A proline at the start of a short helix lay beneath the first binding loop of this nanobody, offering its rigid, nonpolar ring as a place to rest. It belonged to the target, a DUF3562 domain-containing protein from Nocardia. All the structures and binding effects described here came from a structure prediction model, not from laboratory experiments.

The target sequence: MRDDEDTQIQFALERLIRRHPEVPPSRVAGVVAQAREVFVDAKVRNFVPLLIERRAALELAAMSGVQSVPAHP

The starting nanobody: EVQLVESGGGVVQPGRSLRLSCAASGFFIDAYAMHWVRQAPGKGLEWIGNINFGGITKYNPSLKSLVTISRDDSTNTLYLQMNSLRAEDTAIYYCARQLFLSTVLDYWGKGTLVTVSS

Modelled complex:
């Protein structure tokens, strides 16, 4: 259970590193670590790795110099 | 596939210095906390220290003045500098990766033997 959550967060880190080759891996790790702090007290843990990844992805997109504000469908 | 390969061990005289290397593949070393651990013959594991993804080092207090951990992100290599070697430093030296944001060491190298002998 706990090992599975940690493993899923690590997989999320690795996916984000691959998706953001312009960002140093240590900085991606920092963003993921910060995102994890948001969910440290979450009651339902099943979605925590997914929520961490989504939050970190948004933060990384903002850092990469996206010229326009994303339009959401 | 994650691999960790230690090198630089050998026979060295007391009072000398030695630098060990740990070549990592399958992951970026600067994204993880990386550890050095040693095991003297017939003894348990002794933690030497680590370097986290932010580059901050921490050391076993009993070894702090004798060792330095560093890394080279461009070569994906972890280093252990050991100074003023003594016979009690004879051990197999391992590098290990910490599972991200966990206390578990999930991958270990095969180790490199350092023998300090006059």
């Amino acid at each position: 259970m706990r090992d599975d959550e940690d493993t899923q967060i690590q997989f999320a880190l690795e996916r984000l590193i691959r998706r953001h080759p312009e960002v140093p891996p240590s900085r991606v790790a920092g963003v993921v670590a910060q995102a994890r702090e948001v969910f440290v007290d979450a009651k339902v843990r099943n979605f925590v790795p997914l929520l961490i990844e989504r939050r970190a992805a948004l933060e990384l997109a903002a850092m990469s110099g996206v010229q326009s504000v994303p339009a959401h469908p | 596939e994650v691999q960790l390969v230690e090198s630089g061990g050998g026979v060295v005289q007391p009072g000398r210095s030695l630098r060990l290397s740990c070549a990592a593949s399958g992951f970026f070393i600067d994204a993880y906390a990386m550890h050095w651990v040693r095991q003297a013959p017939g003894k348990g594991l002794e933690w030497i220290g680590n370097i986290n993804f932010g580059g901050i080092t921490k050391y076993n207090p009993s070894l702090k003045s004798l060792v330095t951990i560093s890394r080279d992100d461009s070569t994906n290599t972890l280093y252990l500098q050991m100074n003023s070697l003594r016979a009690e430093d004879t051990a197999i030296y391992y590098c290990a990766r910490q599972l991200f944001l966990s206390t578990v060491l999930d991958y270990w190298g095969k180790g490199t033997l350092v023998t300090v002998s006059s």

Residues are numbered sequentially along each chain, not by an antibody scheme. In the binder's first loop, CDR1, Phe28, Asp30 and Ala31 gathered around that proline, Pro25, while Tyr32 hydrogen-bonded to the target's Glu14. Phe53 of CDR2 covered the target's Ala29 and Gly30. From CDR3, Phe100 reached between two target helices, flanked by Leu99 and Leu101. A script chose the edits, and each trial was built on and compared with the best design so far, called the reference.

The first trial was F28L, in CDR1. Against the reference, the variant was predicted to bind far more weakly. Phe28 had rested on the target's Ile17 and Pro25, and with leucine there, the model could not place the nanobody reliably. Leucine is also hydrophobic, so the reach and flat face of the ring may have been what suited this patch.

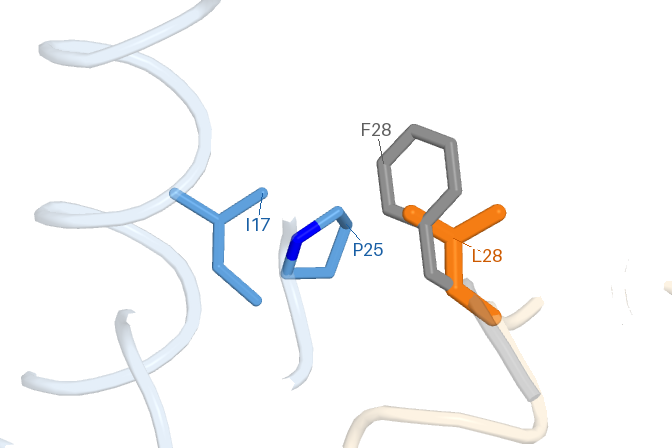
F28L beside the target's Ile17 and Pro25, with the old side chain in gray, the new one in orange and target residues in blue. Throughout, dashed lines are the polar contacts of just the one model drawn; the text counts only contacts that most of the models share.

Next came T103G, in CDR3. By the model's reckoning, this variant was about as good a binder as the reference. Neither threonine nor glycine made a lasting contact with the target, which fits a side chain that could be removed at little cost. The edit was not kept.

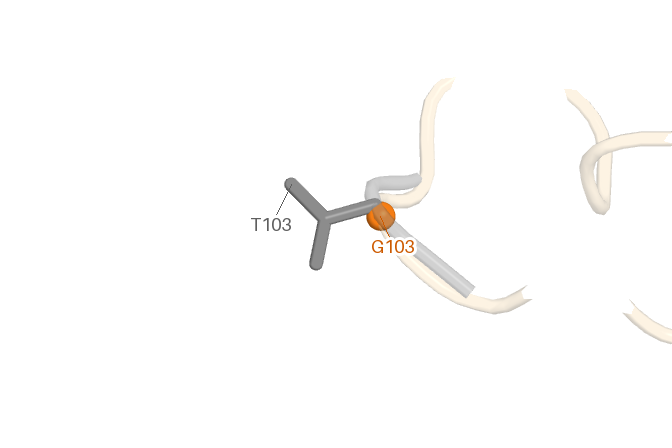
T103G, with no target residue near enough to be drawn.

Incorporating R97Y, at the base of CDR3, was predicted to reduce affinity sharply. Arg97 had only grazed the target's Gln10, yet replacing it with tyrosine left no trustworthy arrangement of the complex. So faint a contact does not explain so large a loss.

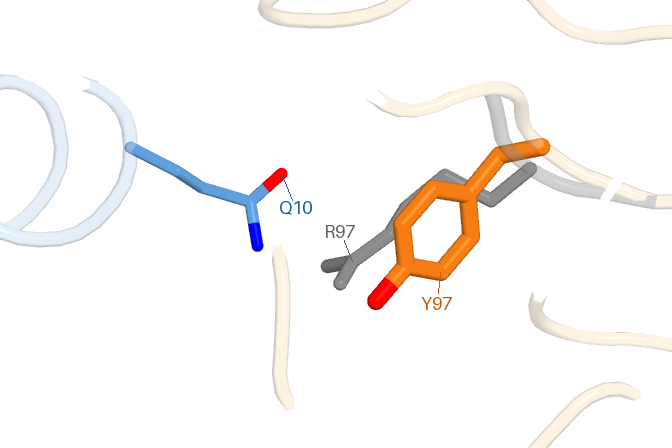
R97Y near the target's Gln10, with the variant laid onto the earlier design's pose.

With A31I, in CDR1, the modelled complex weakened greatly. The methyl group of Ala31 had sat against the target's Pro25, whereas the isoleucine variant had no convincing way to dock. A larger, branched side chain probably did not fit where the loop came so close to the target.

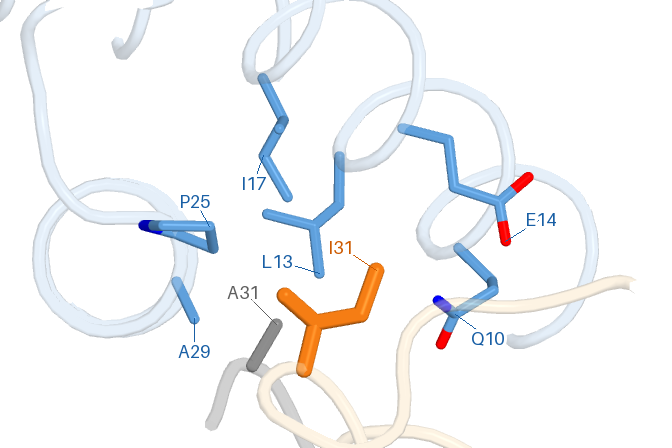
A31I among the target's Gln10, Leu13, Glu14, Ile17, Pro25 and Ala29.

The neighboring CDR1 position received D30E. Compared with the reference, the variant was predicted to bind more tightly. Like aspartate, glutamate lay against the target's Pro25 and Ser26 and hydrogen-bonded to both the backbone and the side chain of Ser26. A carboxylate suits the start of a helix, where backbone NH groups lack their usual partners. The new contact appeared elsewhere, between the binder's Tyr32 and the target's Leu13, so the extra methylene may have let the loop settle while preserving its hydrogen bonds. D30E was carried forward into the reference.

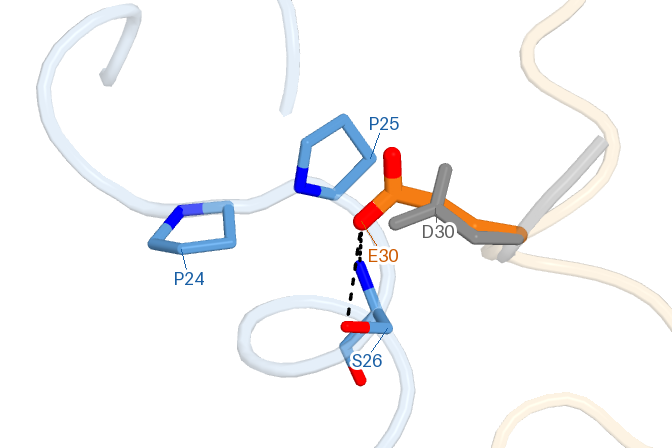
D30E beside the target's Pro24, Pro25 and Ser26.

V104D followed, in CDR3, and the model judged it a weaker binder than the reference. Val104 had no consistent partner on the target, and aspartate only brushed the target's Arg2. Opposite charges nearby evidently brought no net benefit, though the contacts do not reveal the source of the loss.

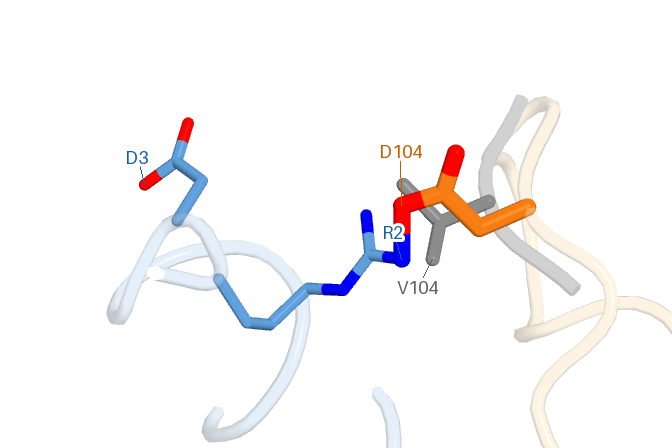
V104D near the target's Arg2 and Asp3.

Introducing R97N into CDR3 cut the predicted affinity steeply. Asparagine lacked even arginine's light touch on the target's Gln10, and the binder's Tyr32 lost its contact with the target's Leu13. That change in another loop suggests that Arg97 helped to organize the binding surface.

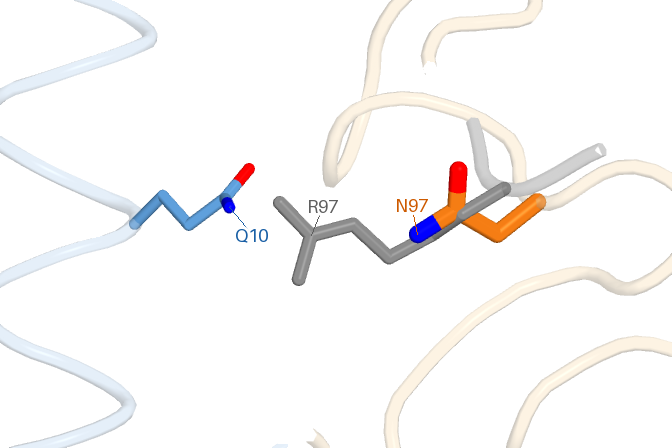
R97N with the target's Gln10.

Owing to R97L, at the same position, the computed complex became much weaker. The glancing contact with the target's Gln10 gave way to an uncertain placement of the whole nanobody. Aromatic, small polar and aliphatic replacements had now all fared badly, pointing to a need for arginine's charge or its long, hydrogen-bonding side chain, perhaps to support the loops.

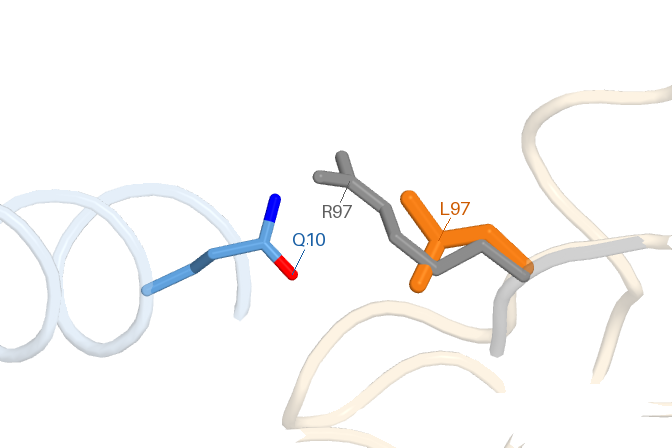
R97L near the target's Gln10, with the variant superimposed on the earlier design's pose.

Another CDR3 trial made S102M. Set against the reference, the variant was expected to bind far more weakly. Serine had just skimmed the target's Asp6, and methionine pressed against it more fully. Meanwhile, the binder's Tyr32 came away from the target's Leu13, and its Phe100 stopped resting on the target's Gln10. The long side chain seems to have gained its own contact by disturbing more valuable ones.

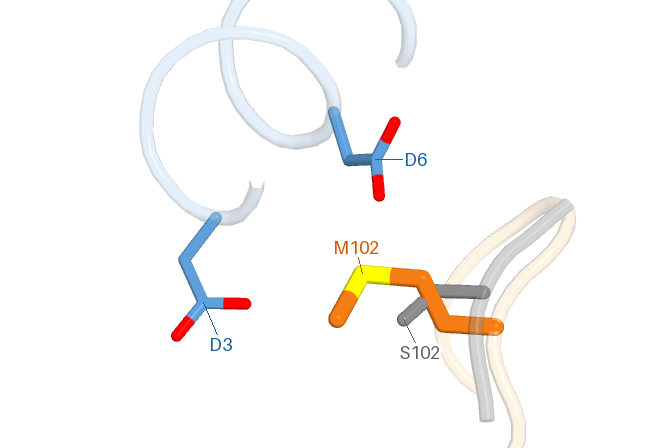
S102M beside the target's Asp3 and Asp6.

Back in CDR1, A31W gave what the model rated a much weaker binder than the reference. Alanine had fitted against the target's Pro25, but tryptophan yielded no dependable binding position. As with isoleucine, the likeliest explanation was a lack of room.

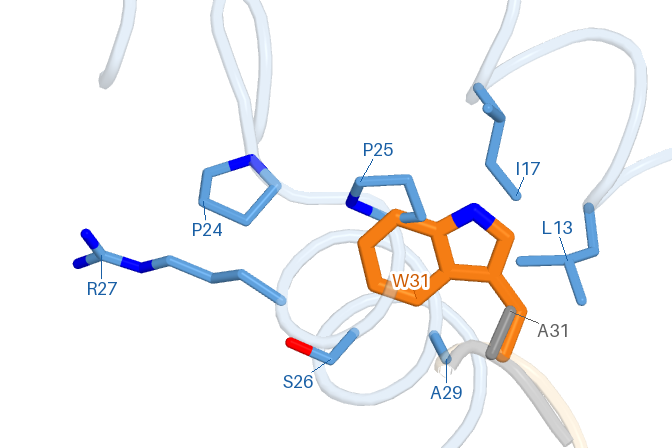
A31W laid onto the earlier design's pose, among target residues including Leu13, Ile17, Pro25 and Ala29.

Putting F53L into CDR2 was predicted to lower affinity. Phe53 had lain across the target's Ala29 and Gly30, small residues that leave a flat stretch of helix open to a ring. Leucine met the target's Ser26 instead, and the nanobody shifted. The backbone of its Ala31 gained a hydrogen bond to the target's Gln10, but its Phe28 left the target's Ile17 and Pro25, and its Glu30 lost the bond to the Ser26 backbone. The CDR2 ring apparently helped hold CDR1 in place too.

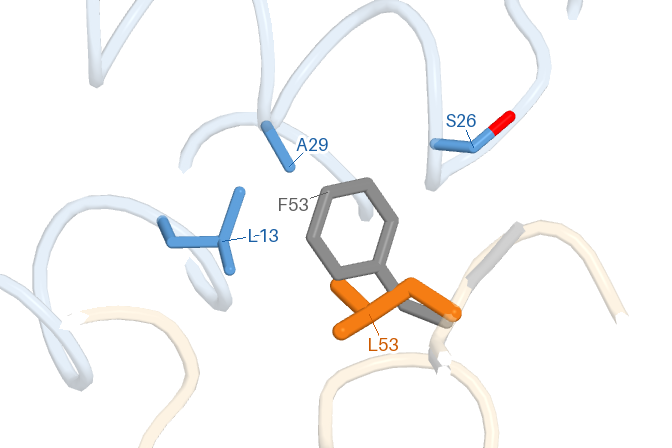
F53L with the target's Leu13, Ser26 and Ala29, the old binder laid onto the new pose.

One trial combined I29F in CDR1 with S102T and V104I in CDR3, and the modelled complex weakened. Binder positions 29 and 104 had no stable target contact before or after, while Thr102 leaned on the target's Asp6 more than serine had. In CDR1, Phe28 traded the target's Pro25 for Glu14 and Arg18, and Glu30 lost both its contact with Pro25 and its bond to the Ser26 backbone. The binder's Ala31 again gained a backbone hydrogen bond to the target's Gln10. Loosening the hold on the proline may have been the cost, but no single edit could be blamed.

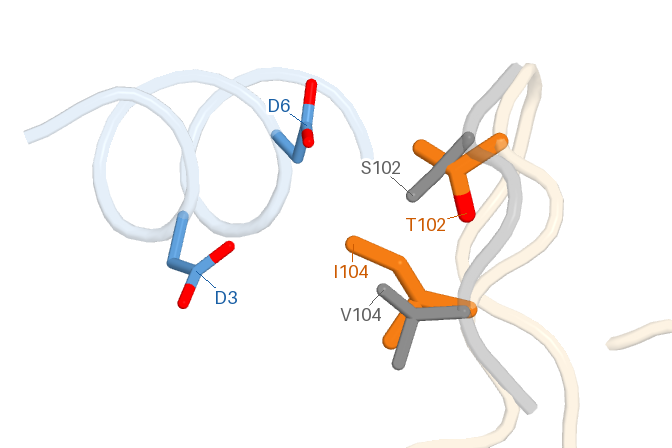
S102T and V104I with the target's Asp3 and Asp6.

A31I then came up again, this time alongside Glu30. Relative to the reference, predicted binding was far weaker. Once more, exchanging the methyl group on the target's Pro25 for isoleucine left the model unsure where the nanobody belonged. The longer acid next door had seemingly opened no extra space.

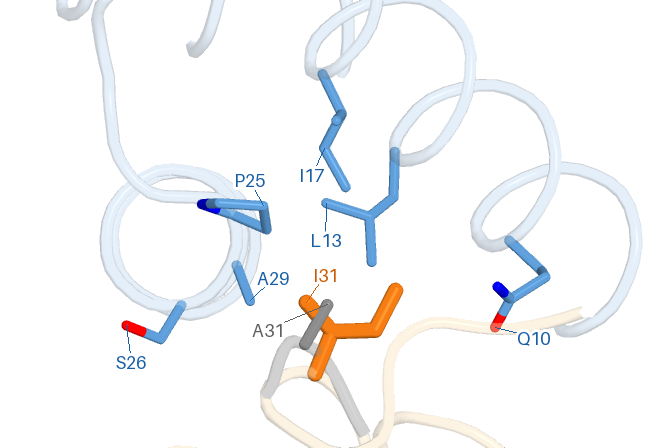
A31I among the target's Gln10, Leu13, Ile17, Pro25, Ser26 and Ala29.

The next edit was E30R, in CDR1. By the model's estimate, it made a far weaker binder than the reference. Glutamate had hydrogen-bonded to the target's Ser26, and with arginine no credible complex emerged. Arginine's side chain cannot accept a hydrogen bond from a backbone NH, and its positive charge is poorly matched to the start of a helix, which could explain why both acids did better.

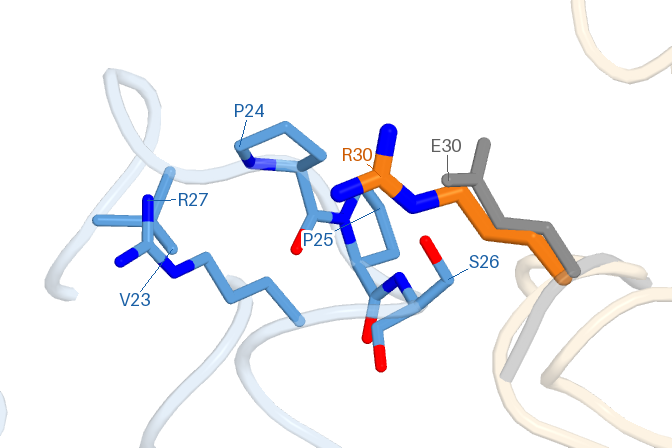
E30R laid onto the earlier design's pose, beside the target's Val23 through Arg27.

Incorporating L99K, in CDR3, was predicted to boost affinity. Leucine had rested on the target's Asp6 and Gln10, a greasy side chain on a polar surface. Lysine lay along the target's Asp6 and Thr7 and formed hydrogen bonds to Thr7 and the backbone of Asp3. Its hydrocarbon stem could still provide packing, while its positively charged tip probably suited this acidic end of the helix. L99K joined D30E in the reference.

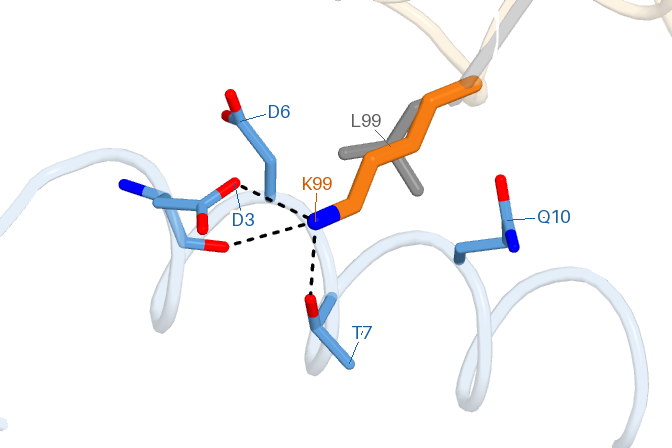
L99K with the target's Asp3, Asp6, Thr7 and Gln10.

With S102T alone, in CDR3, the computed complex stayed about as strong as before. Threonine made fuller contact with the target's Asp6 than serine had, but the binder's Lys99 lost its hydrogen bond to the backbone of the target's Asp3. The gain and loss may have cancelled, and the reference was unchanged.

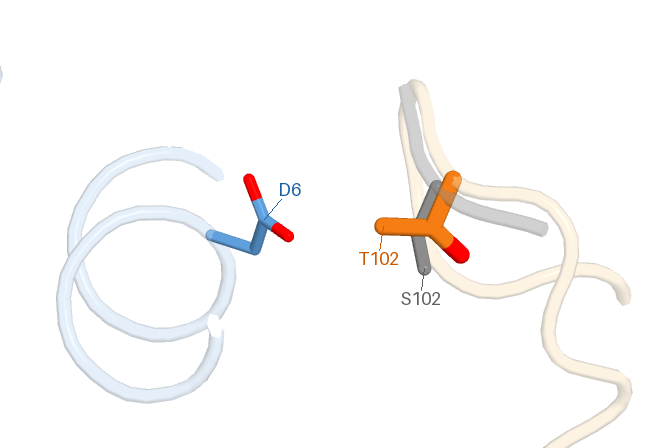
S102T beside the target's Asp6.

Q98E, S102T and T103G were then made together in CDR3. Versus the reference, the variant was predicted to bind more tightly. Thr102 again settled against the target's Asp6, and this time the binder's Lys99 kept its bond to the target's Asp3. Binder positions 98 and 103 held no steady contact with the target in either design. S102T and T103G had each changed little alone, the latter in an earlier background, and Q98E was never tried separately. The gain could therefore have come from Glu98 or from the combination, perhaps through loop shape. All three edits entered the reference.

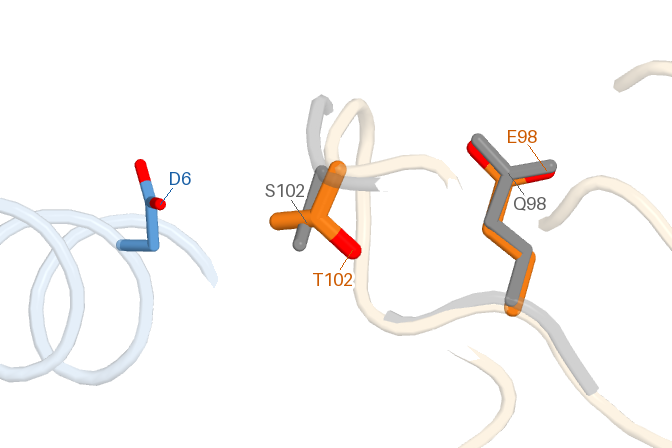
S102T and Q98E with the target's Asp6.

In CDR2, F53Y produced a binder that the model considered about as good as the reference. Phe53 by now touched the target's Ala33 as well as Ala29 and Gly30, and tyrosine covered the same residues. The ring seemed to be what counted, with the hydroxyl adding no new contact, and phenylalanine stayed.

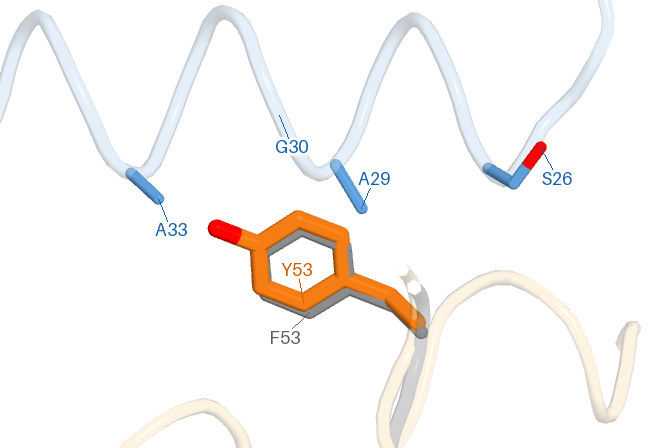
F53Y with the target's Ser26, Ala29, Gly30 and Ala33.

The best design overall carried D30E, Q98E, L99K, S102T and T103G. It was predicted to bind far better than the starting nanobody, and its interface was modelled with confidence.

Its sequence: EVQLVESGGGVVQPGRSLRLSCAASGFFIEAYAMHWVRQAPGKGLEWIGNINFGGITKYNPSLKSLVTISRDDSTNTLYLQMNSLRAEDTAIYYCAREKFLTGVLDYWGKGTLVTVSS

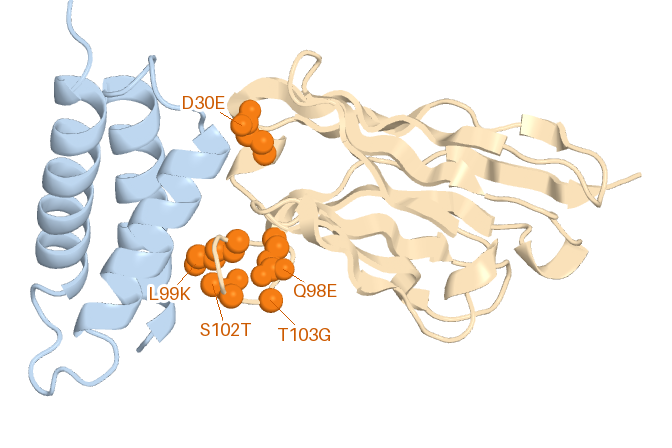
The whole final complex, with the target in pale blue, the binder in pale orange and the side chains that differ from the start as orange spheres.

For this target, the predictions favored a close fit around Pro25. That meant phenylalanine at binder position 28 to span Ile17 and the proline, a small alanine at 31, and an acid at 30, preferably glutamate, to hydrogen-bond with Ser26. The flat patch at the target's Ala29, Gly30 and Ala33 called for an aromatic ring at binder position 53, either phenylalanine or tyrosine. The polar, acidic stretch from the target's Asp3 to Thr7 preferred lysine to leucine at 99, with a small serine or threonine at 102, the threonine doing best in company with Glu98 and Gly103.

The binder's Tyr32, Phe100 and Leu101 carried the rest of the modelled interface. Tyr32 met the target's Gln10, Leu13 and Glu14, Phe100 sat among Ile9, Leu13, Ala29 and Val32 with its backbone bonded to Gln10, and Leu101 touched Ala33. None was edited, so their alternatives remained untested. Within the binder, the predictions argued against bulk at 31, arginine at 30, leucine in place of the rings at 28 or 53, methionine at 102 and aspartate at 104. They also strongly favored keeping Arg97, even though it hardly reached the target.